Substitutions in an antibody Fv against a DUF982 domain-containing protein

The target was a DUF982 domain-containing protein from an unclassified Chelativorans, or possibly one domain of it: MNEEQSVQSCFETPVRVAARPGKVREIASPQQAFDFLRTCPVQEGPIYESALEACFTATYDDTAVEDAWRGLKAFAKAHGFLA

The starting Fv, numbered sequentially along its heavy (H:) and light (L:) chains, was: VH: EVQLQQSGPELVKPGASVKMSCKASGYFFFLSAMHWVKQKPGQGLEWIGYISRMLGKDKYNEKFKGKATLTSDKSSSTAYMELSSLTSEDSAVYYCARGSTMAYWGQGTLVTVSA VL: DIVMTQSPATLSVTPGDRVSLSCRASQSVDEYVHWYRQKSHESPRLLIKYADSLVSGIPSRFSGSGSGSDFTLSINSVEPEDVGVYYCQNQAQDPRTFGSGTKLEIK

Predicted complex (target, then binder):
Amino acid sequence: MNEEQSVQSCFETPVRVAARPGKVREIASPQQAFDFLRTCPVQEGPIYESALEACFTATYDDTAVEDAWRGLKAFAKAHGFLA
Amino acid sequence: EVQLQQSGPELVKPGASVKMSCKASGYFFFLSAMHWVKQKPGQGLEWIGYISRMLGKDKYNEKFKGKATLTSDKSSSTAYMELSSLTSEDSAVYYCARGSTMAYWGQGTLVTVSA
Amino acid sequence: DIVMTQSPATLSVTPGDRVSLSCRASQSVDEYVHWYRQKSHESPRLLIKYADSLVSGIPSRFSGSGSGSDFTLSINSVEPEDVGVYYCQNQAQDPRTFGSGTKLEIK
């Protein structure tokens, strides 16, 4: 088995985020999204909660990957983090 | 495939309490938020609240605080809702639904409150 | 609470018609609107998530559009199995709220 294929599926289109001035990150997977959300300056509210849950779910359930991608984008947009 | 199996119908008297269950397939599925929704006969859908072990919290629609109590048991992958001080207004089908988009629904538990 | 207003309340159509169901939020919800269909004696079924994303397994005749406060679910050629009550739901703020529904029926 390919070791890279044993990890979670990646997003078709990475999400570019900048939670800190001048520090753009490219989030390409549910795991990266989960890590971003857990260290983000904003960690509250229903949009955050839904995004975090979707990203966590997508780390072990490929059917949730699109939900994770949309949740991350929507959270980043709502807080002005979308680059 | 995700499945939610709810407990059977309840016929209860006014003033009593009832506790219904929603058993989830798969351990990680249970860790996602479990939402509960009320539907009175011939009427629309009303969100009751959720319980989430991943978030370590529950939330209630203000209309259901004091009426509904949400709990869960990880060893059995089962979420529960208890309704207290039942009246005829509580007669409804109660659904559990999983996930941020509420993509997976149980079959519903019919509660009938009758003197 | 965000109020989700659906119109029309009832829509009677002939198979093959193109129909549009409206959902308006009382304040901006961006794209955090989901659409469900409930057939008689069944649980709701998710059709469209995040305003415009068709759920896997749902026929392509269904589509969704809108953002902000005005949303539309469209069926480009209604089939008899499409009868039921259609609900939109707000995910943008708790409490989650559903519209009152649009009943789709065949003439």
């Amino acid at each position: 088995m390919n070791e890279e294929q044993s990890v979670q599926s990646c997003f078709e289109t990475p999400v570019r985020v900048a939670a800190r001035p001048g520090k753009v990150r490219e989030i390409a997977s549910p795991q990266q999204a989960f890590d971003f959300l857990r260290t983000c300056p904003v960690q509250e509210g229903p949009i955050y909660e839904s995004a975090l849950e979707a990203c966590f779910t997508a780390t072990y359930d490929d059917t949730a990957v699109e939900d994770a991608w949309r949740g991350l984008k929507a959270f980043a947009k709502a807080h002005g983090f979308l680059a | 495939e995700v499945q939610l199996q709810q407990s059977g119908p309840e016929l209860v008297k006014p003033g009593a309490s009832v506790k219904m269950s929603c058993k989830a397939s798969g351990y990680f599925f249970f860790l996602s938020a479990m939402h509960w929704v009320k539907q009175k006969p011939g009427q629309g859908l009303e969100w009751i609240g959720y319980i989430s072990r991943m978030l370590g919290k529950d939330k209630y629609n203000e209309k259901f605080k004091g009426k509904a109590t949400l709990t869960s048991d990880k060893s059995s992958s089962t979420a529960y809702m208890e309704l207290s001080s039942l009246t005829s207004e509580d007669s409804a089908v109660y659904y559990c639904a999983r996930g941020s988009t509420m993509a997976y629904w149980g079959q519903g538990t019919l509660v009938t409150v009758s003197a | 609470d965000i109020v989700m207003t659906q119109s029309p309340a009832t829509l009677s159509v002939t198979p093959g018609d193109r129909v549009s169901l409206s959902c308006r939020a009382s304040q901006s919800v961006d794209e955090y609107v989901h659409w469900y269909r409930q057939k008689s004696h069944e649980s709701p079924r998710l059709l469209i998530k995040y305003a415009d994303s068709l759920v896997s397994g749902i026929p392509s005749r269904f589509s969704g559009s809108g953002s902000g406060s005005d949303f539309t679910l469209s069926i480009n050629s209604v089939e008899p199995e499409d009868v039921g009550v259609y609900y939109c739901q707000n995910q943008a703020q708790d409490p989650r709220t559903f519209g009152s529904g649009t009943k789709l029926e065949i003439k």

All structures and binding effects here were predicted by a model, and experiments might show otherwise.

Trial 1. Changing L:tyrosine 50 to lysine and L:serine 53 to arginine, both in CDR-L2, was predicted to be neutral, so the starting Fv remained the parent sequence. The tyrosine had rested against target Arg70, whereas the lysine only grazed target Gly71. The new arginine lay against Arg70 despite their like charges. The binder shifted, losing salt bridges to target Glu49 but gaining other contacts that may have compensated.

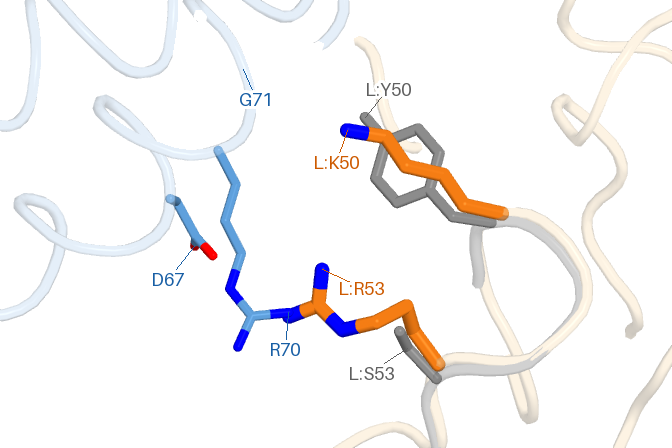
L:tyrosine 50 to lysine and L:serine 53 to arginine (old side chains gray, new orange) near target Asp67, Arg70 and Gly71 (blue), with the old binder overlaid on the new pose. Throughout, dashed lines are the polar contacts of just the one model drawn; the text goes by what most predictions agree on, which may be fewer bonds.

Trial 2. Changing H:lysine 59 to arginine in CDR-H2 reduced predicted binding and was not kept. The lysine had formed a salt bridge with target Glu49, which the arginine scarcely reached. Positive charge alone was apparently insufficient, perhaps because the broad guanidinium group fitted less well.

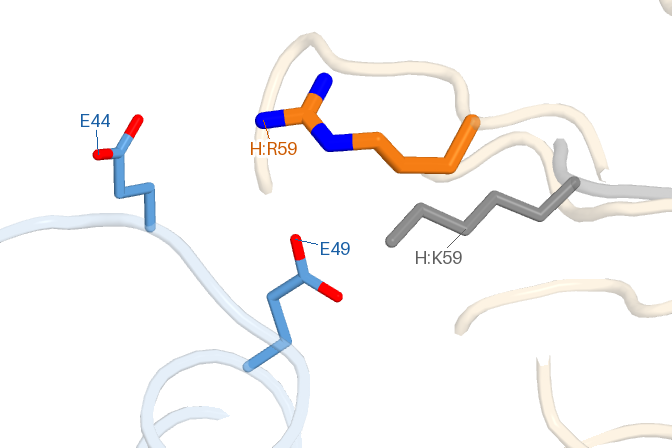
H:lysine 59 to arginine, with target Glu44 and Glu49.

Trial 3. The substitution of H:lysine 59 to tyrosine brought a large predicted loss, and lysine stayed. A neutral ring could not replace the salt bridge to target Glu49, but the binder could not be placed reliably, so its new contacts were unknown.

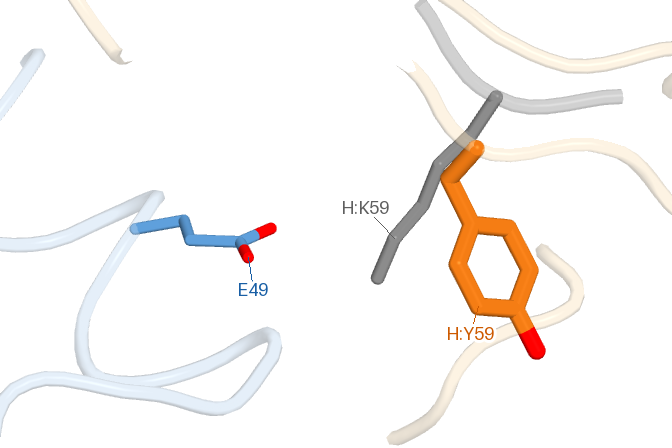
H:lysine 59 to tyrosine, with target Glu49.

Trial 4. Changing H:serine 32 to tyrosine in CDR-H1 gave a better predicted binder, which became the parent sequence. Serine had touched target Glu53, while the ring lay against both Glu53 and Thr57, a helical turn apart. This wider coverage, with a new hydrogen bond from L:Tyr50 to target Ser50, probably outweighed packing lost at target Tyr60 and Asp67.

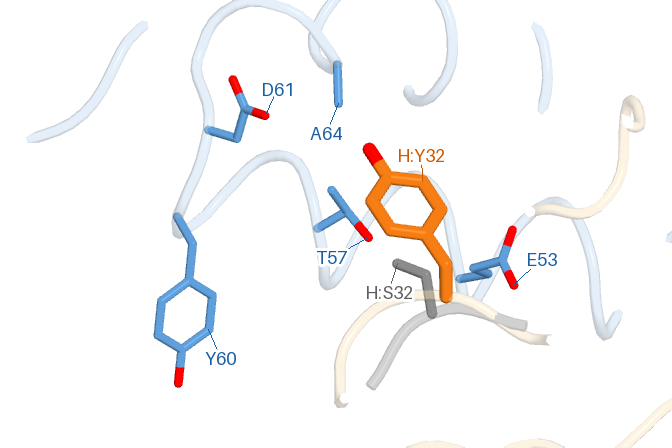
H:serine 32 to tyrosine, with target Glu53, Thr57, Tyr60, Asp61 and Ala64.

Trial 5. The substitution of L:tyrosine 32 to histidine in CDR-L1 was predicted to be beneficial and was carried forward. The smaller ring still met target Ile47 and Ala74, though it gave up a hydrogen bond to the Ala74 backbone. The benefit may have been indirect, since L:Arg96 gained contact with target Pro46 and a salt bridge to target Glu49.

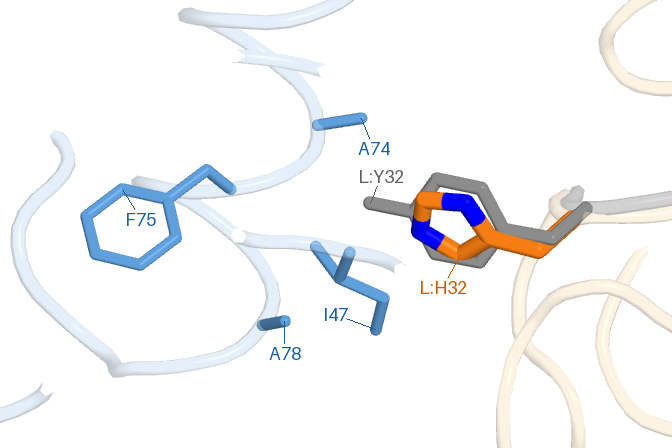
L:tyrosine 32 to histidine, with target Ile47, Ala74, Phe75 and Ala78.

Trial 6. Changing H:serine 100 to threonine in CDR-H3 and L:alanine 92 to proline in CDR-L3 gave a poorer predicted binder, and neither was kept. Serine had hydrogen-bonded to target Glu53 through both backbone and side chain, but threonine bonded to target Ser50 instead. Proline pressed closer to target Ile47 than alanine had, while L:His32 lost that contact. Losing the Glu53 bonds was a plausible cause, although neither substitution was tested alone.

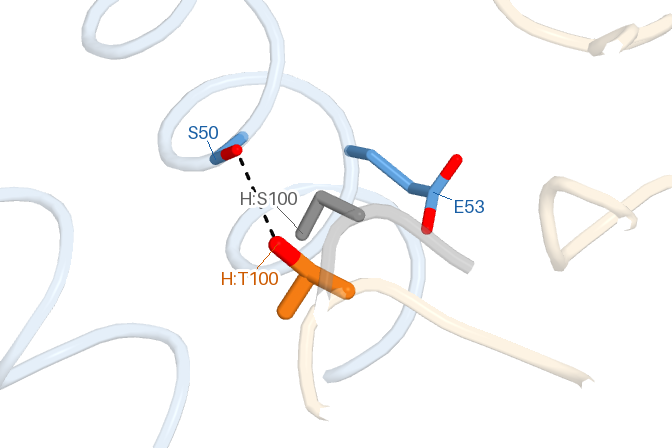
H:serine 100 to threonine, with target Ser50 and Glu53.

Trial 7. The substitution of L:aspartate 94 to proline in CDR-L3 was predicted to be deleterious and was dropped. Proline preserved contact with target Pro46 and removed a negative charge near target Glu49. Any relief of repulsion seemed outweighed by lost packing from H:Tyr32, H:Met54 and L:Arg96.

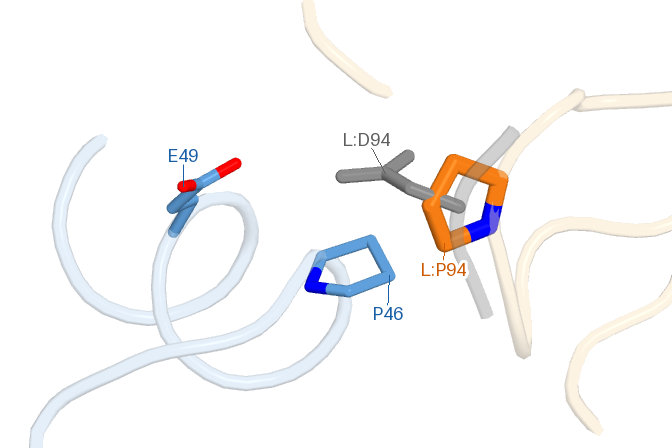
L:aspartate 94 to proline, with target Pro46 and Glu49.

Trial 8. Changing L:aspartate 52 to glycine in CDR-L2 made the Fv less likely to bind, by the model, so aspartate stayed. Its salt bridge to target Arg70 vanished, and glycine made no lasting contact. A backbone hydrogen bond between L:Tyr50 and Arg70 also disappeared, suggesting that the charge pair had helped seat the loop.

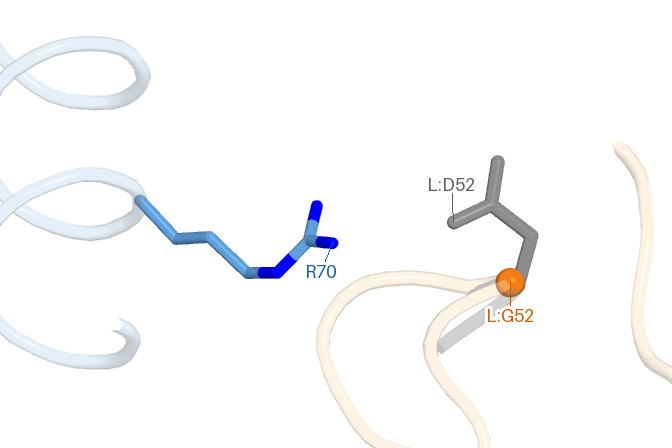
L:aspartate 52 to glycine, with target Arg70.

Trial 9. The substitution of L:alanine 92 to tyrosine left predicted binding unchanged and was not adopted. Like alanine, the ring only brushed target Pro46 and Ile47, adding a faint touch on target Ala78. The extra bulk apparently found little to fill.

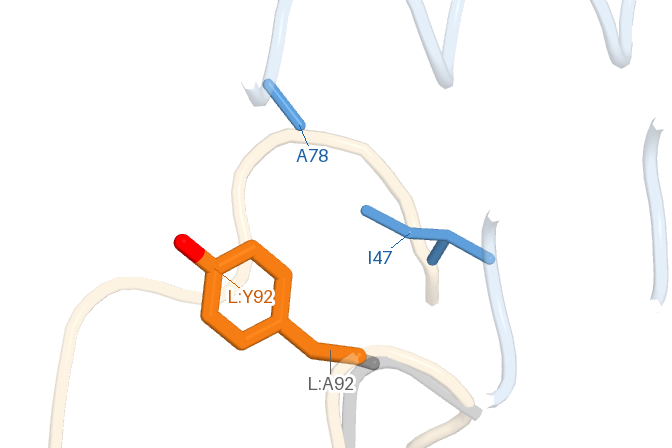
L:alanine 92 to tyrosine, with target Ile47 and Ala78.

Trial 10. Changing L:aspartate 30 to methionine in CDR-L1 was predicted to be neutral, and the parent sequence stood. Methionine turned a marginal contact with target Ala78 into nonpolar packing, but L:Arg96 drew away from target Pro46, possibly cancelling any benefit.

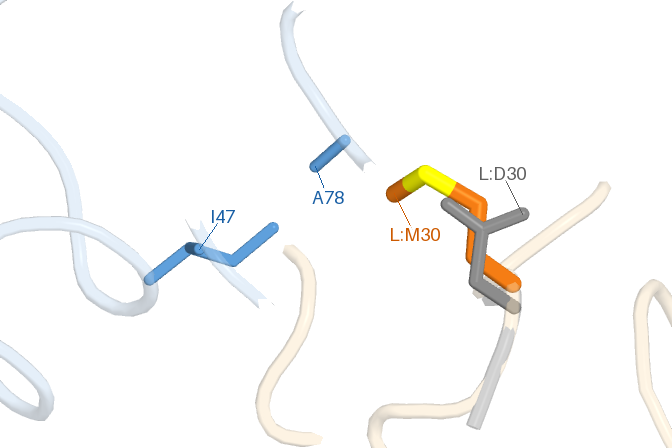
L:aspartate 30 to methionine, with target Ile47 and Ala78.

Trial 11. Changing H:tyrosine 50 to glutamine in CDR-H2 produced a predicted loss and was discarded. Tyrosine had both leaned against target Glu49 and hydrogen-bonded to it, whereas glutamine held no consistent contact. Although an amide can donate hydrogen bonds, it probably lacked the ring's reach and rigidity.

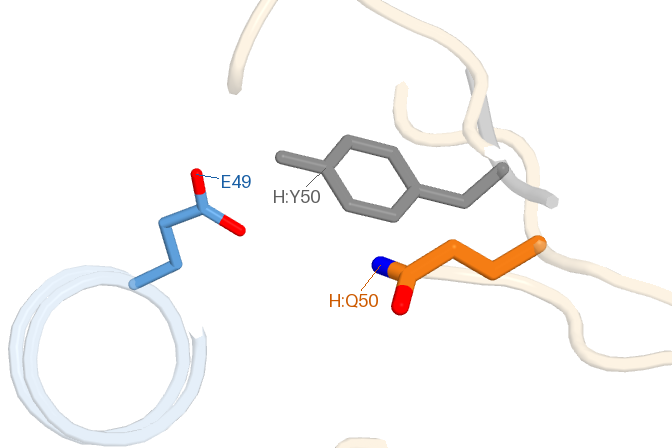
H:tyrosine 50 to glutamine, with target Glu49.

Trial 12. Together, H:tyrosine 32 to phenylalanine and L:aspartate 94 to threonine gave a far poorer predicted binder, and both were dropped. Phenylalanine retained the ring's contacts with target Glu53 and Thr57, while threonine loosened the contact with target Pro46. Packing was also lost at H:Phe30, H:Leu31 and L:Tyr50. These changes did not readily explain so large an effect, which could not be assigned to either substitution.

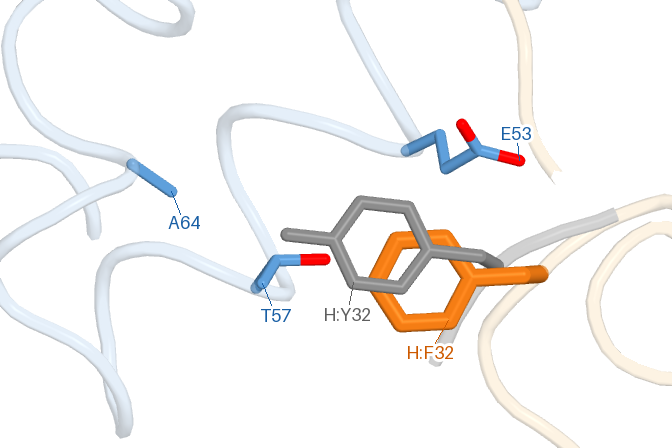
H:tyrosine 32 to phenylalanine, with target Glu53, Thr57 and Ala64.

Trial 13. Changing H:methionine 54 to lysine in CDR-H2 and L:glutamate 31 to lysine in CDR-L1 reduced predicted binding, so the parent sequence stood. Methionine had nestled against target Leu52, Glu53 and Phe56, while its replacement only skimmed target Phe34, Arg38 and Leu52. The light-chain charge reversal removed contact with target Ala74 and a salt bridge to target Lys77. Lost hydrophobic packing, lost charge pairing or both could have been responsible.

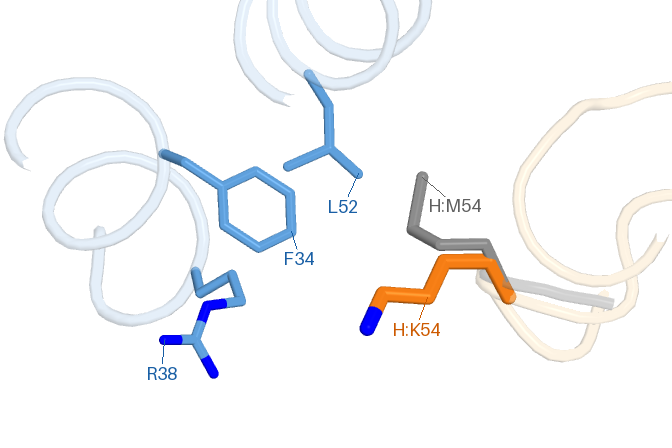
H:methionine 54 to lysine, with target Phe34, Arg38 and Leu52 and the old binder overlaid on the new pose.

Trial 14. The substitution of H:tyrosine 32 to glutamate was predicted to be deleterious and was not kept. Glutamate hydrogen-bonded to target Thr57, but set a negative charge against target Glu53, where the neutral ring had lain. Repulsion probably contributed, as may the loss of the salt bridge between L:Arg96 and target Glu49.

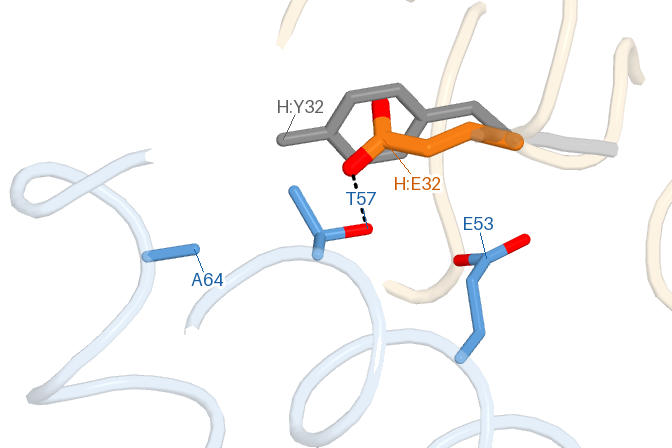
H:tyrosine 32 to glutamate, with target Glu53, Thr57 and Ala64.

Trial 15. Changing L:lysine 49 to asparagine in the framework left predicted binding unchanged, and lysine remained. The salt bridge to target Asp67 dwindled to a glancing contact, suggesting that this pair contributed little. Salt bridges often repay little more than the cost of removing water from their charges.

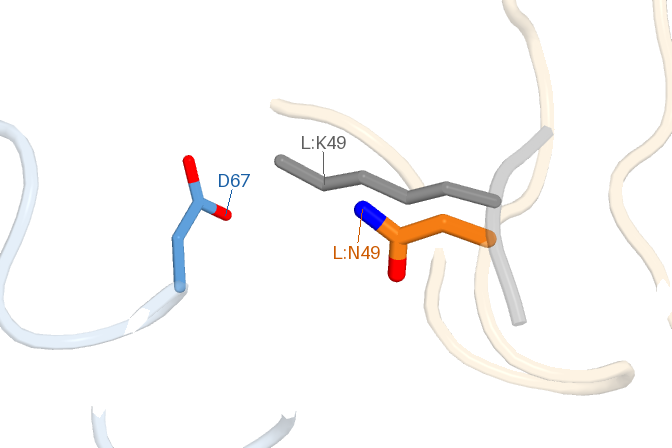
L:lysine 49 to asparagine, with target Asp67.

Trial 16. Changing H:threonine 101 to isoleucine in CDR-H3 and L:glutamine 91 to threonine in CDR-L3 improved predicted binding, and both were kept. Isoleucine lightly touched target Ser50, where threonine had made no regular contact. L:Thr91, like glutamine, only grazed target Pro46 and Ile47, and L:Tyr50 lost its hydrogen bond to target Ser50. The contacts neither explained the gain nor singled out one substitution.

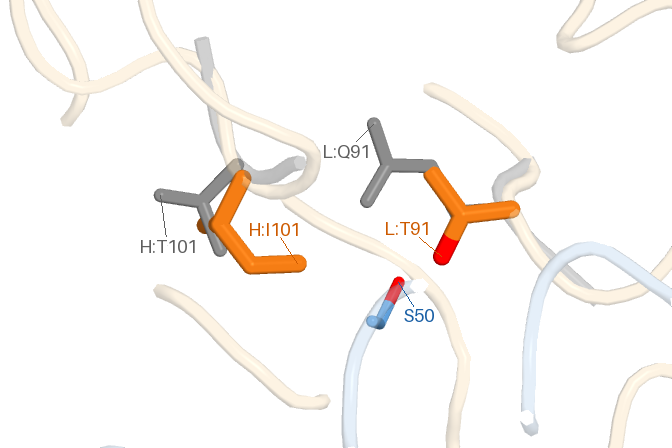
H:threonine 101 to isoleucine and L:glutamine 91 to threonine, with target Ser50.

The best design overall, a far better predicted binder than the starting Fv, carried H:Tyr32, H:Ile101, L:His32 and L:Thr91: VH: EVQLQQSGPELVKPGASVKMSCKASGYFFFLYAMHWVKQKPGQGLEWIGYISRMLGKDKYNEKFKGKATLTSDKSSSTAYMELSSLTSEDSAVYYCARGSIMAYWGQGTLVTVSA VL: DIVMTQSPATLSVTPGDRVSLSCRASQSVDEHVHWYRQKSHESPRLLIKYADSLVSGIPSRFSGSGSGSDFTLSINSVEPEDVGVYYCQNTAQDPRTFGSGTKLEIK

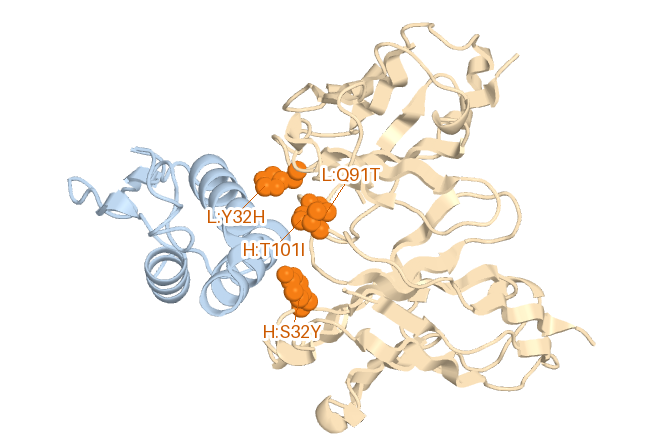
The final complex, with the target pale blue, the binder pale orange and side chains that differ from the start as orange spheres.

Along the target helix bearing Glu49 and Glu53, the predictions favored positive charges and hydrogen-bond donors. H:Tyr50, H:Lys57, H:Lys59 and L:Arg96 surrounded Glu49, while H:Ser100 and the H:Ala33 backbone bonded to Glu53. They also favored tyrosine at H:32 across target Glu53 and Thr57, beside the nonpolar H:Phe30, H:Leu31 and H:Met54 around target Phe56. In the light chain, they favored L:His32 against target Ile47 and Ala74, and acidic partners for the target's basic residues, L:Asp52 for Arg70 and possibly L:Glu31 for Lys77. H:Ile101 and L:Thr91 were supported only as a pair. The predictions argued against arginine or tyrosine at H:59, glutamate at H:32, glutamine at H:50 and glycine at L:52. Both variants lacking L:Asp94 also fared worse, so its apparent charge conflict was a poor guide to substitution.